The target was a DUF2018 domain-containing protein from Campylobacterota, of which the sequence shown may be a single domain.

Target sequence: MKLFDDDDFMVTSPKENFFAISKTANINIVEMELEKMLERLAVAEKMLEDKGLEEEFDRTYSIMRADVTELENRVNSIFIELVGNIVTQCE

Starting minibinder sequence: PEESSRRIRLIYLVLKMAIRYAQGNDDRRLRSLIRLLFSSFQQRMRKAGVEDMVDEIREEIRRLLRLDD

Predicted complex (target, then binder):
Amino acid sequence: MKLFDDDDFMVTSPKENFFAISKTANINIVEMELEKMLERLAVAEKMLEDKGLEEEFDRTYSIMRADVTELENRVNSIFIELVGNIVTQCE
Amino acid sequence: PEESSRRIRLIYLVLKMAIRYAQGNDDRRLRSLIRLLFSSFQQRMRKAGVEDMVDEIREEIRRLLRLDD
């Protein structure tokens, strides 16, 4: 796997590393991890609705999309988490 | 044994990536993930009988996990 050379891996973005690893990983593990992420999102959205925070969320989302630095870092952190969970579950 | 070695190396690369990103953006998610990755890395290195490189990585992780100090 050429994408797993130290130099290539470390200069490649977490997003690209996730997609490259997902292509060669056990598909059942990848699907399970994605399902867990979606479940967490669904629970988070329910909490926002229960607390009446949907409008505040939409404003925050719009602000963060305009300031790509923080949003990009947070998304990269999530890609790294997905990759880590996938690779640790393969025997 | 080739598959085990590739898995250990892959976990190590992911651990290095997580450490690098945690250094730039202190993040509770990445700190928790680094603990998981290191535990998995250490366990697999122990099963494979090769623990030589663990100390360097342990020191890097210890430094990152204490960034709140």
């Amino acid at each position: 796997m050429k994408l797993f050379d130290d130099d290539d891996f470390m200069v490649t973005s977490p997003k690209e590393n996730f997609f490259a690893i997902s292509k060669t990983a056990n598909i059942n593990i990848v699907e399970m991890e994605l399902e867990k992420m979606l479940e967490r999102l669904a629970v988070a959205e329910k909490m926002l609705e229960d607390k009446g925070l949907e409008e505040e969320f939409d404003r925050t989302y719009s602000i963060m999309r305009a300031d790509v630095t923080e949003l990009e870092n947070r998304v990269n952190s999530i890609f790294i988490e997905l990759v880590g969970n996938i690779v640790t579950q393969c025997e | 044994p080739e598959e085990s070695s590739r898995r250990i190396r892959l976990i190590y690369l992911v651990l290095k990536m997580a450490i690098r990103y945690a250094q730039g953006n202190d993040d509770r998610r990445l700190r928790s993930l680094i603990r998981l990755l290191f535990s998995s890395f250490q366990q697999r290195m122990r099963k494979a009988g090769v623990e030589d490189m663990v100390d360097e990585i342990r020191e890097e992780i210890r430094r990152l996990l204490r960034l709140d100090d």

All structures and changes in binding came from a computational assessment of predicted interfaces, and none was measured.

The first design made the swap Met17Gln in helix 1 of the binder, where the methionine lay against target Phe9, Pro14 and Ile80. Computed binding went up, and the swap was kept. Glutamine gave up Pro14 but still met Phe9 and Ile80, and it formed a hydrogen bond to the backbone of target Thr12. A similarly sized side chain with a polar tip probably suited this border between hydrophobic surface and accessible backbone.

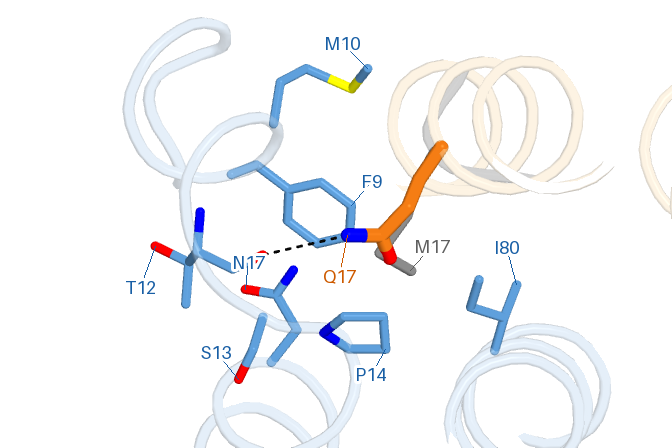
Met17Gln among target Phe9, Thr12, Pro14 and Ile80, with the old side chain in gray, the new one in orange and target residues in blue. These views use one predicted model apiece and draw its polar contacts as dashes; a bond that most other predictions lack is treated as absent in the text.

Arg20Asp + Asp27Tyr altered an arginine that touched target Met10 and hydrogen-bonded to its backbone, and a loop aspartate that hydrogen-bonded to target Ser77. Predicted binding was essentially unchanged, so the best design so far stood. Neither new residue held a steady target contact, suggesting that the lost interactions had contributed little.

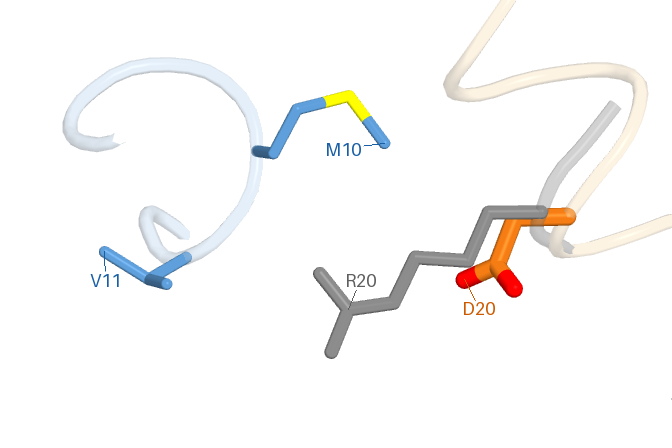
Arg20Asp beside target Met10 and Val11.

In Arg7Gly + Arg20Gln, the replaced helix 1 arginines had contacted target Cys90 and Met10, respectively. The pair was predicted to be tolerated but was not adopted. Gly7 made no lasting contact, and Gln20 touched Met10 without the backbone bond. Binder Gln17 gained a hydrogen bond to target Asn17, while binder Leu33 left target Gly84. These changes may have been minor or may have balanced out.

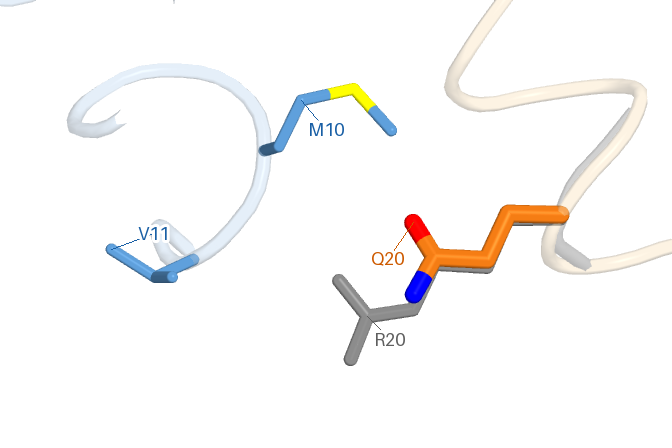
Arg20Gln with target Met10 and Val11.

Leu36Lys + Ser40Asn lay in helix 2, where the leucine grazed target Asn85 and Thr88 and the serine rested on Thr88. Predicted binding was improved, and both swaps were carried forward with Gln17. Lys36 hydrogen-bonded to Asn85 and Asn40 stayed on Thr88, although binder Leu33 lost target Gly84. Giving Asn85 a polar partner plausibly helped, but neither swap was tested alone.

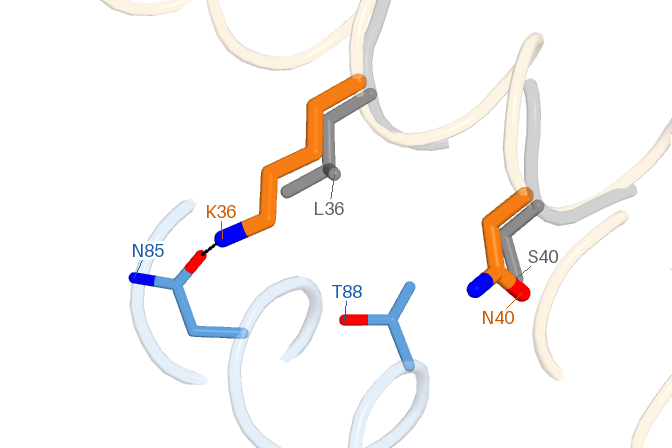
Leu36Lys + Ser40Asn facing target Asn85 and Thr88.

Asn25Arg lengthened a binder loop residue that only just reached target Asn73. Computed binding stayed about level, and the swap was set aside. The arginine made fuller contact with Asn73, but that added contact with a polar residue was apparently worth little by itself.

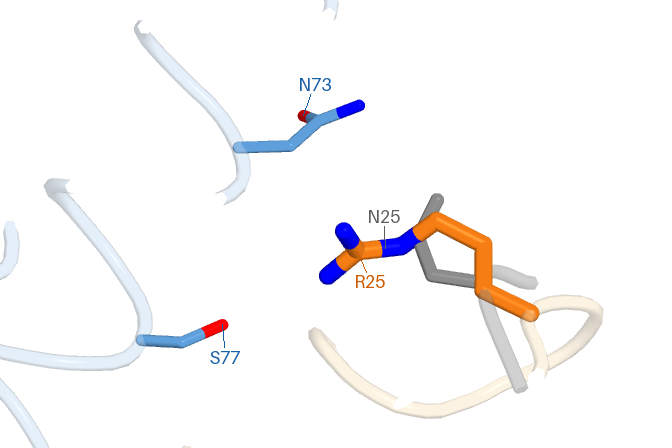
Asn25Arg near target Asn73 and Ser77.

Arg20Gln was then tried alone, replacing an arginine that lay on target Met10 in the best design so far. It left predicted binding much the same and was not retained. Glutamine preserved the Met10 contact, and binder Gln17 again bonded to target Asn17. In line with the earlier designs, position 20 did not seem to need a positive charge.

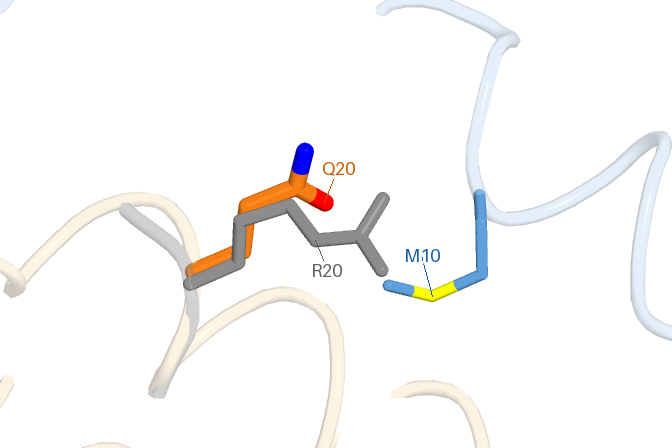
Arg20Gln next to target Met10.

Arg29Tyr replaced a helix 2 arginine that ran along target Ser77, Ile78 and Glu81 and formed a salt bridge with the glutamate. Computed binding went down, and the arginine stayed. Tyrosine touched the same residues and hydrogen-bonded to Glu81. The likely cost was therefore the charge pairing, which a neutral hydroxyl could not supply.

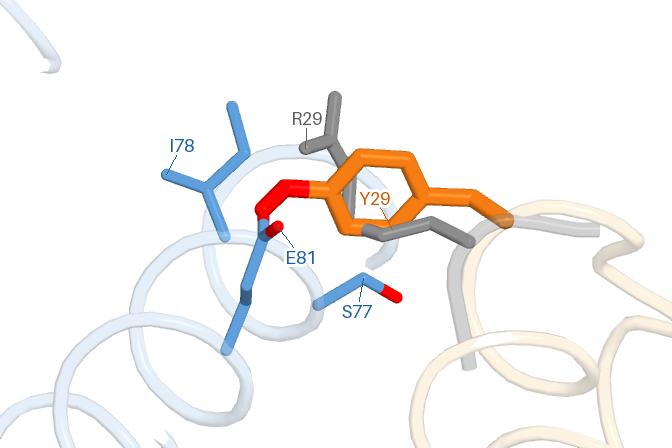
Arg29Tyr alongside target Ser77, Ile78 and Glu81.

Tyr21Ser + Asn40Arg changed a helix 1 tyrosine that covered target Pro14, Asn76 and Ile80, and the asparagine on target Thr88. The combination was predicted to be damaging and was dropped. Ser21 scarcely reached Ile80, whereas the new arginine remained on Thr88. Binder Ile11 also lost target Val87, and binder Arg44 lost its hydrogen bonds to the backbone of target Thr88 and Cys90. Removal of the broad aromatic ring, disturbance around position 40, or both could have been responsible.

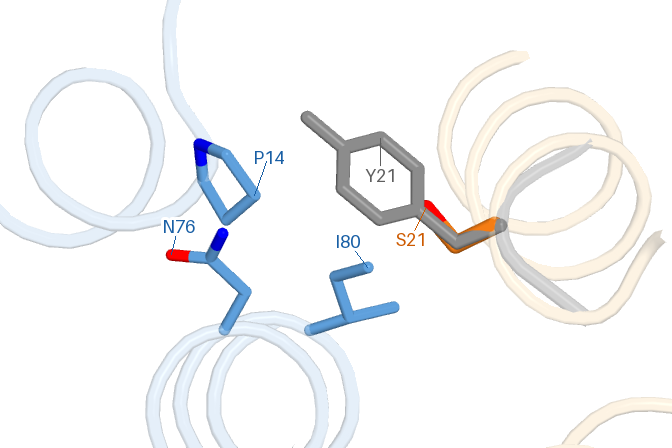
Tyr21Ser with target Pro14, Asn76 and Ile80.

Next came Lys16Gln + Met53Ala. The helix 1 lysine formed a salt bridge with target Asp6 and touched target Met10, while the helix 3 methionine had no stable contact with the target. Predicted binding hardly moved, and neither swap was kept. Gln16 retained Met10 but not the salt bridge, which suggested that this charge pair mattered less than the one at target Glu81.

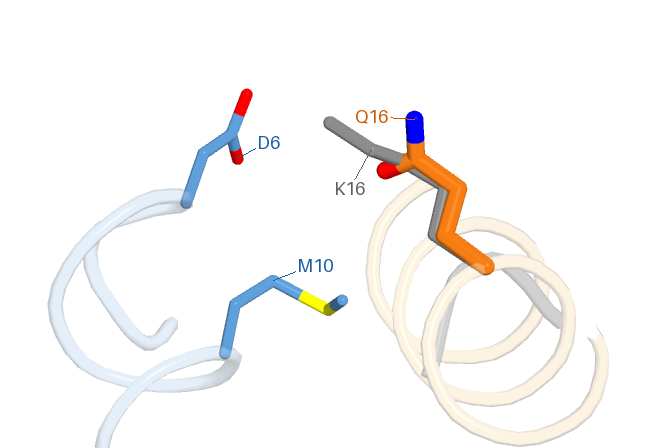
Lys16Gln near target Asp6 and Met10.

Leu33Thr + Asp68Asn involved a helix 2 leucine lying on target Ile80 and Glu81 and an aspartate near the binder's C-terminus with no regular target partner. Computed binding held roughly steady, leaving the best design so far in place. Thr33 only brushed those residues, and Asn68 remained unengaged. New hydrogen bonds, from binder Gln17 to target Asn17 and from binder Asn40 to the backbone of target Thr88, may have offset the looser packing.

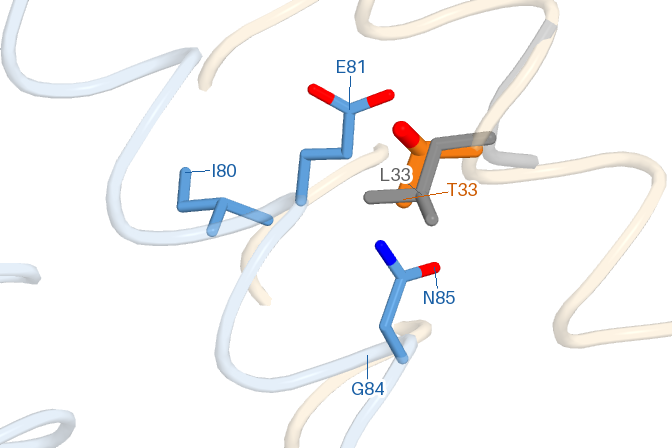
Leu33Thr opposite target Ile80, Glu81, Gly84 and Asn85.

Leu10Phe + Asp27Tyr replaced a helix 1 leucine in contact with target Phe4 and Val87, along with the aspartate bonded to target Ser77. Predicted binding was reduced, and the pair was discarded. Binder Phe10 additionally reached target Phe9, Ile21 and Val83, while Tyr27 lost the Ser77 bond. Because Asp27Tyr had been tolerated in another pairing, crowding by the phenyl ring was a possible cause, though the longer set of contacts did not itself show this.

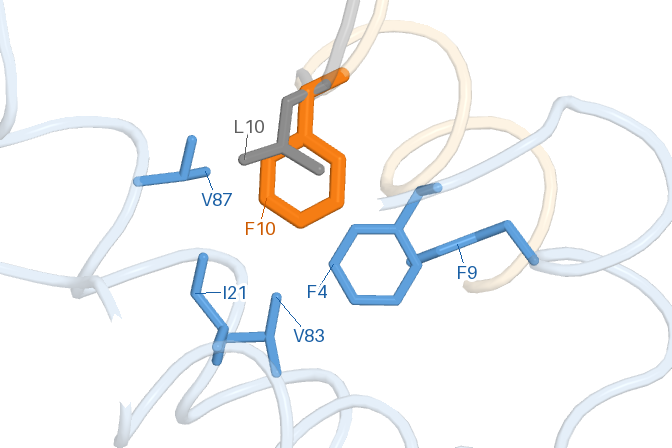
Leu10Phe among target Phe4, Phe9, Ile21, Val83 and Val87.

Ala18Pro + Leu37Lys affected a helix 1 alanine that lightly touched target Ile80 and a helix 2 leucine seated on target Gly84. Computed binding went down sharply, and the design was rejected. The binder could no longer be placed reliably on the target, so no new contacts could be assigned. Proline may have distorted its helix, and lysine may have brought an unpaired charge into a closely packed area.

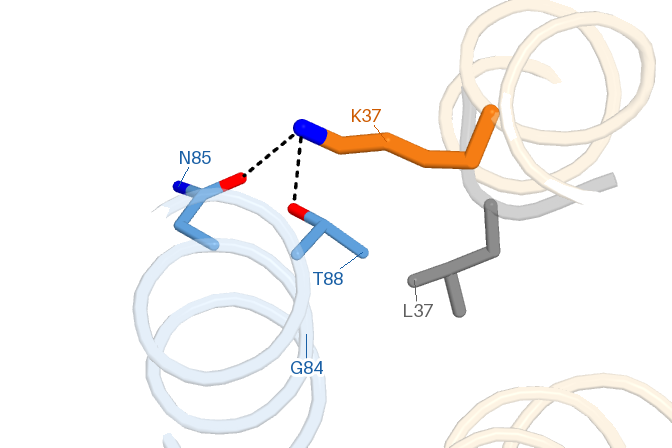
Leu37Lys with target Gly84, Asn85 and Thr88.

Leu37Tyr + Arg44Val changed the same leucine over target Gly84, together with the helix 2 arginine that hydrogen-bonded to the backbone of target Thr88 and Cys90. These swaps were predicted to be damaging and were not kept. Tyr37 met Gly84 and Thr88 and hydrogen-bonded to target Glu81 and Asn85, but Val44 had no persistent contact. Other contacts rearranged, with binder Ile11, Val14 and Leu33 losing target Val87, Val83 and Ile80, respectively. Those losses and the missing arginine bonds probably outweighed the gains.

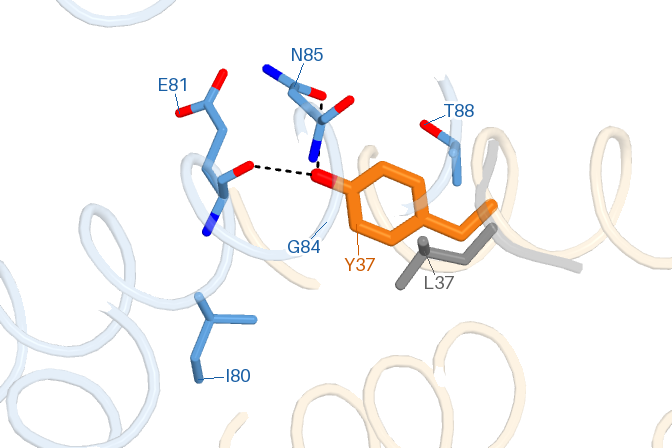
Leu37Tyr facing target Glu81, Gly84, Asn85 and Thr88.

The single swap Ile11Gln replaced a helix 1 isoleucine that leaned on target Val87. Predicted binding was reduced, so isoleucine remained. Glutamine still touched Val87, and the contacts alone did not explain the result. A polar amide was presumably a poorer partner for valine than a branched hydrocarbon.

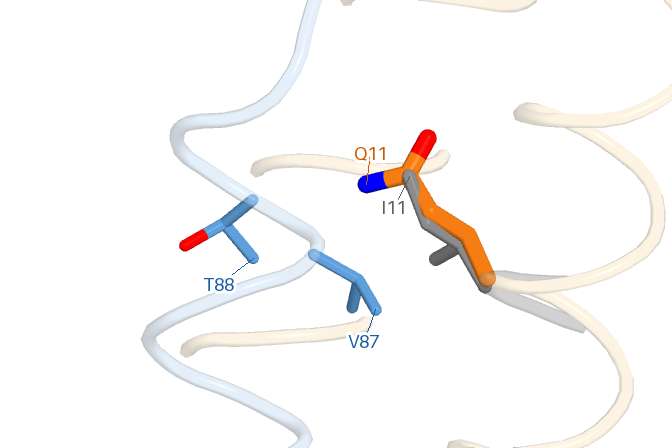
Ile11Gln beside target Val87 and Thr88.

Ala18Leu + Arg29Tyr combined swaps of the alanine at the edge of target Ile80 and the arginine paired with target Glu81. A large fall in computed binding ruled the design out, and no dependable bound arrangement emerged. Arg29Tyr alone had been less damaging on the same background, so Leu18 appeared to add harm, perhaps because there was little room for a larger side chain.

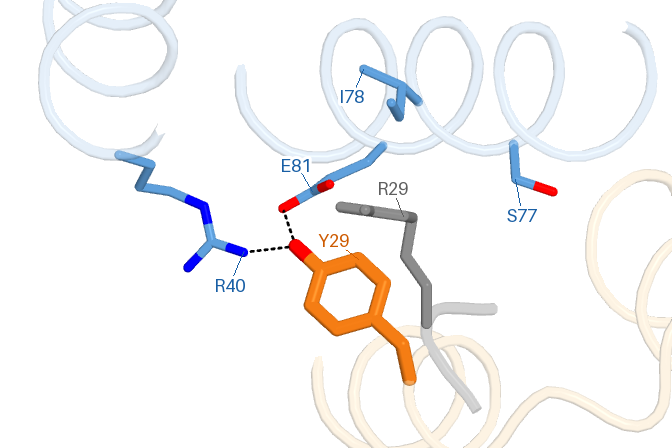
Arg29Tyr with target Arg40, Ser77, Ile78 and Glu81.

In Ile11Trp + Leu30Ser, the original isoleucine contacted target Val87, and the helix 2 leucine sat against target Ser77 and Ile80. Predicted binding was greatly reduced, and both swaps were abandoned. Trp11 still met Val87, but Ser30 had no steady hold on the target. Binder Asp27 and Arg44 lost their bonds to target Ser77 and Cys90, although binder Lys36 gained a salt bridge to target Glu81. Added bulk at one site and lost hydrophobic packing at another may have unsettled the fit.

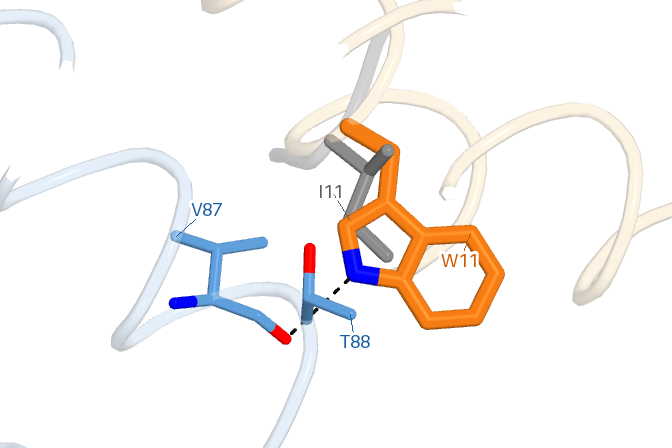
Ile11Trp next to target Val87 and Thr88.

Arg29Lys + Leu33Asn exchanged the arginine spanning target Ser77, Ile78 and Glu81 and the leucine on target Ile80 and Glu81. Computed binding went down, and the pair was not taken forward. Lys29 preserved the salt bridge but lost the broader packing and sat near the like charge of target Arg40. Asn33 touched only Glu81, binder Gln17 and Leu30 also came off Ile80, and binder Lys36 lost its bond to target Asn85. Despite some gains elsewhere, uncovering Ile80 and introducing repulsion were plausible costs.

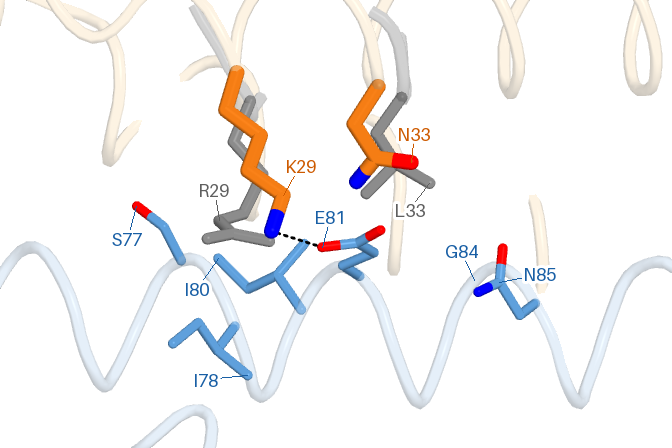
Arg29Lys + Leu33Asn along target Ser77, Ile78, Ile80 and Glu81.

Asn25Arg + Met45Ala changed the loop asparagine that skimmed target Asn73 and a helix 2 methionine with no consistent target contact. The pair was predicted to be advantageous, and both swaps joined the best design so far. Arg25 lay against Asn73, Ala45 stayed out of contact, and binder Leu10 gained target Phe9. Since Asn25Arg alone had been neutral, the gain appeared to require Ala45, by itself or with Arg25. The contacts offered no clear mechanism, though the binder's helices may have settled differently.

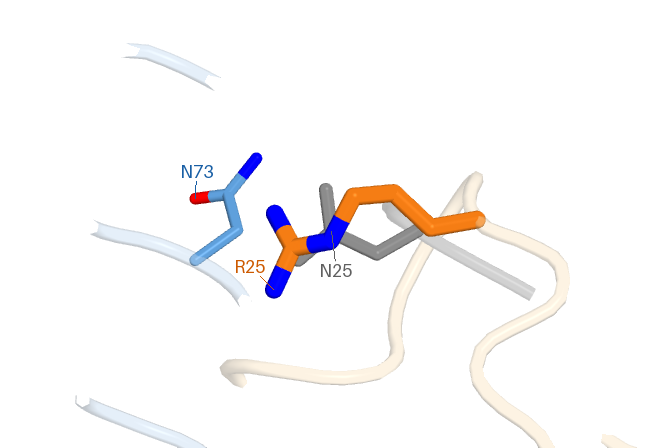
Asn25Arg beside target Asn73.

Arg6Gln + Arg25Phe replaced a helix 1 arginine lacking a stable target partner and the newly adopted arginine on target Asn73. Predicted binding was about unchanged, and neither swap was retained. Gln6 remained unengaged, while Phe25 spread over target Glu70, Asn73 and Arg74, and binder Leu10 lost target Phe9. Wider coverage of this polar patch by a nonpolar ring seemed to bring no net benefit.

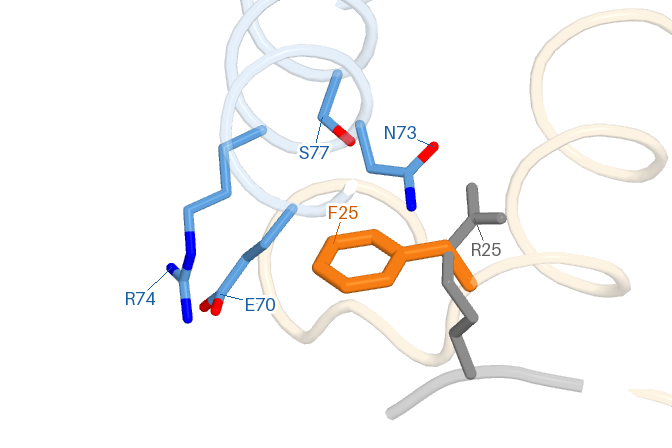
Arg25Phe near target Glu70, Asn73, Arg74 and Ser77.

The best design overall carried Met17Gln + Asn25Arg + Leu36Lys + Ser40Asn + Met45Ala. Its predicted binding was greatly improved over the start, and its interface was modelled with confidence.

Final sequence: PEESSRRIRLIYLVLKQAIRYAQGRDDRRLRSLIRKLFSNFQQRARKAGVEDMVDEIREEIRRLLRLDD

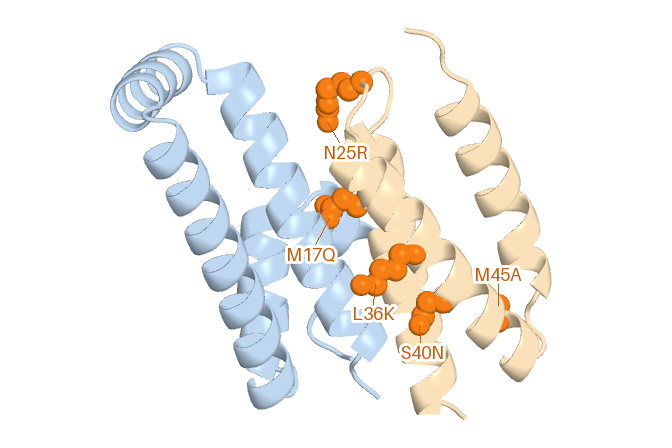
The whole final complex, with the target in pale blue, the binder in pale orange and side chains that differ from the start as orange spheres.

Taken together, the predictions favored a binder that covered target Phe9, Pro14, Ile80, Val83, Gly84 and Val87 with well-fitted, largely hydrophobic side chains. Binder Leu10, Ile11, Leu13, Val14, Tyr21, Leu30 and Leu37 supplied most of this surface, although only Ile11 among them was tested alone, and Leu13 and Val14 were never varied. Around it, the preferred polar residues were binder Gln17 against the backbone of target Thr12 and binder Arg29, which offered both packing and charge at target Glu81. Paired swaps also supported binder Lys36 with Asn40 opposite target Asn85 and Thr88, binder Arg44 at the backbone of Thr88, and binder Ala45 with Arg25.

Binder positions 16, 20 and 25 accepted other side chains with little change in computed binding. The predictions argued against a polar residue at binder position 11, loss of the arginine at 29 and replacement of the small alanine at 18. Less certainly, because the swaps came in pairs, they disfavored serine at 21 or 30, lysine at 37 and bulky aromatics at 10, 11 or 37, even where a larger side chain reached more of the target.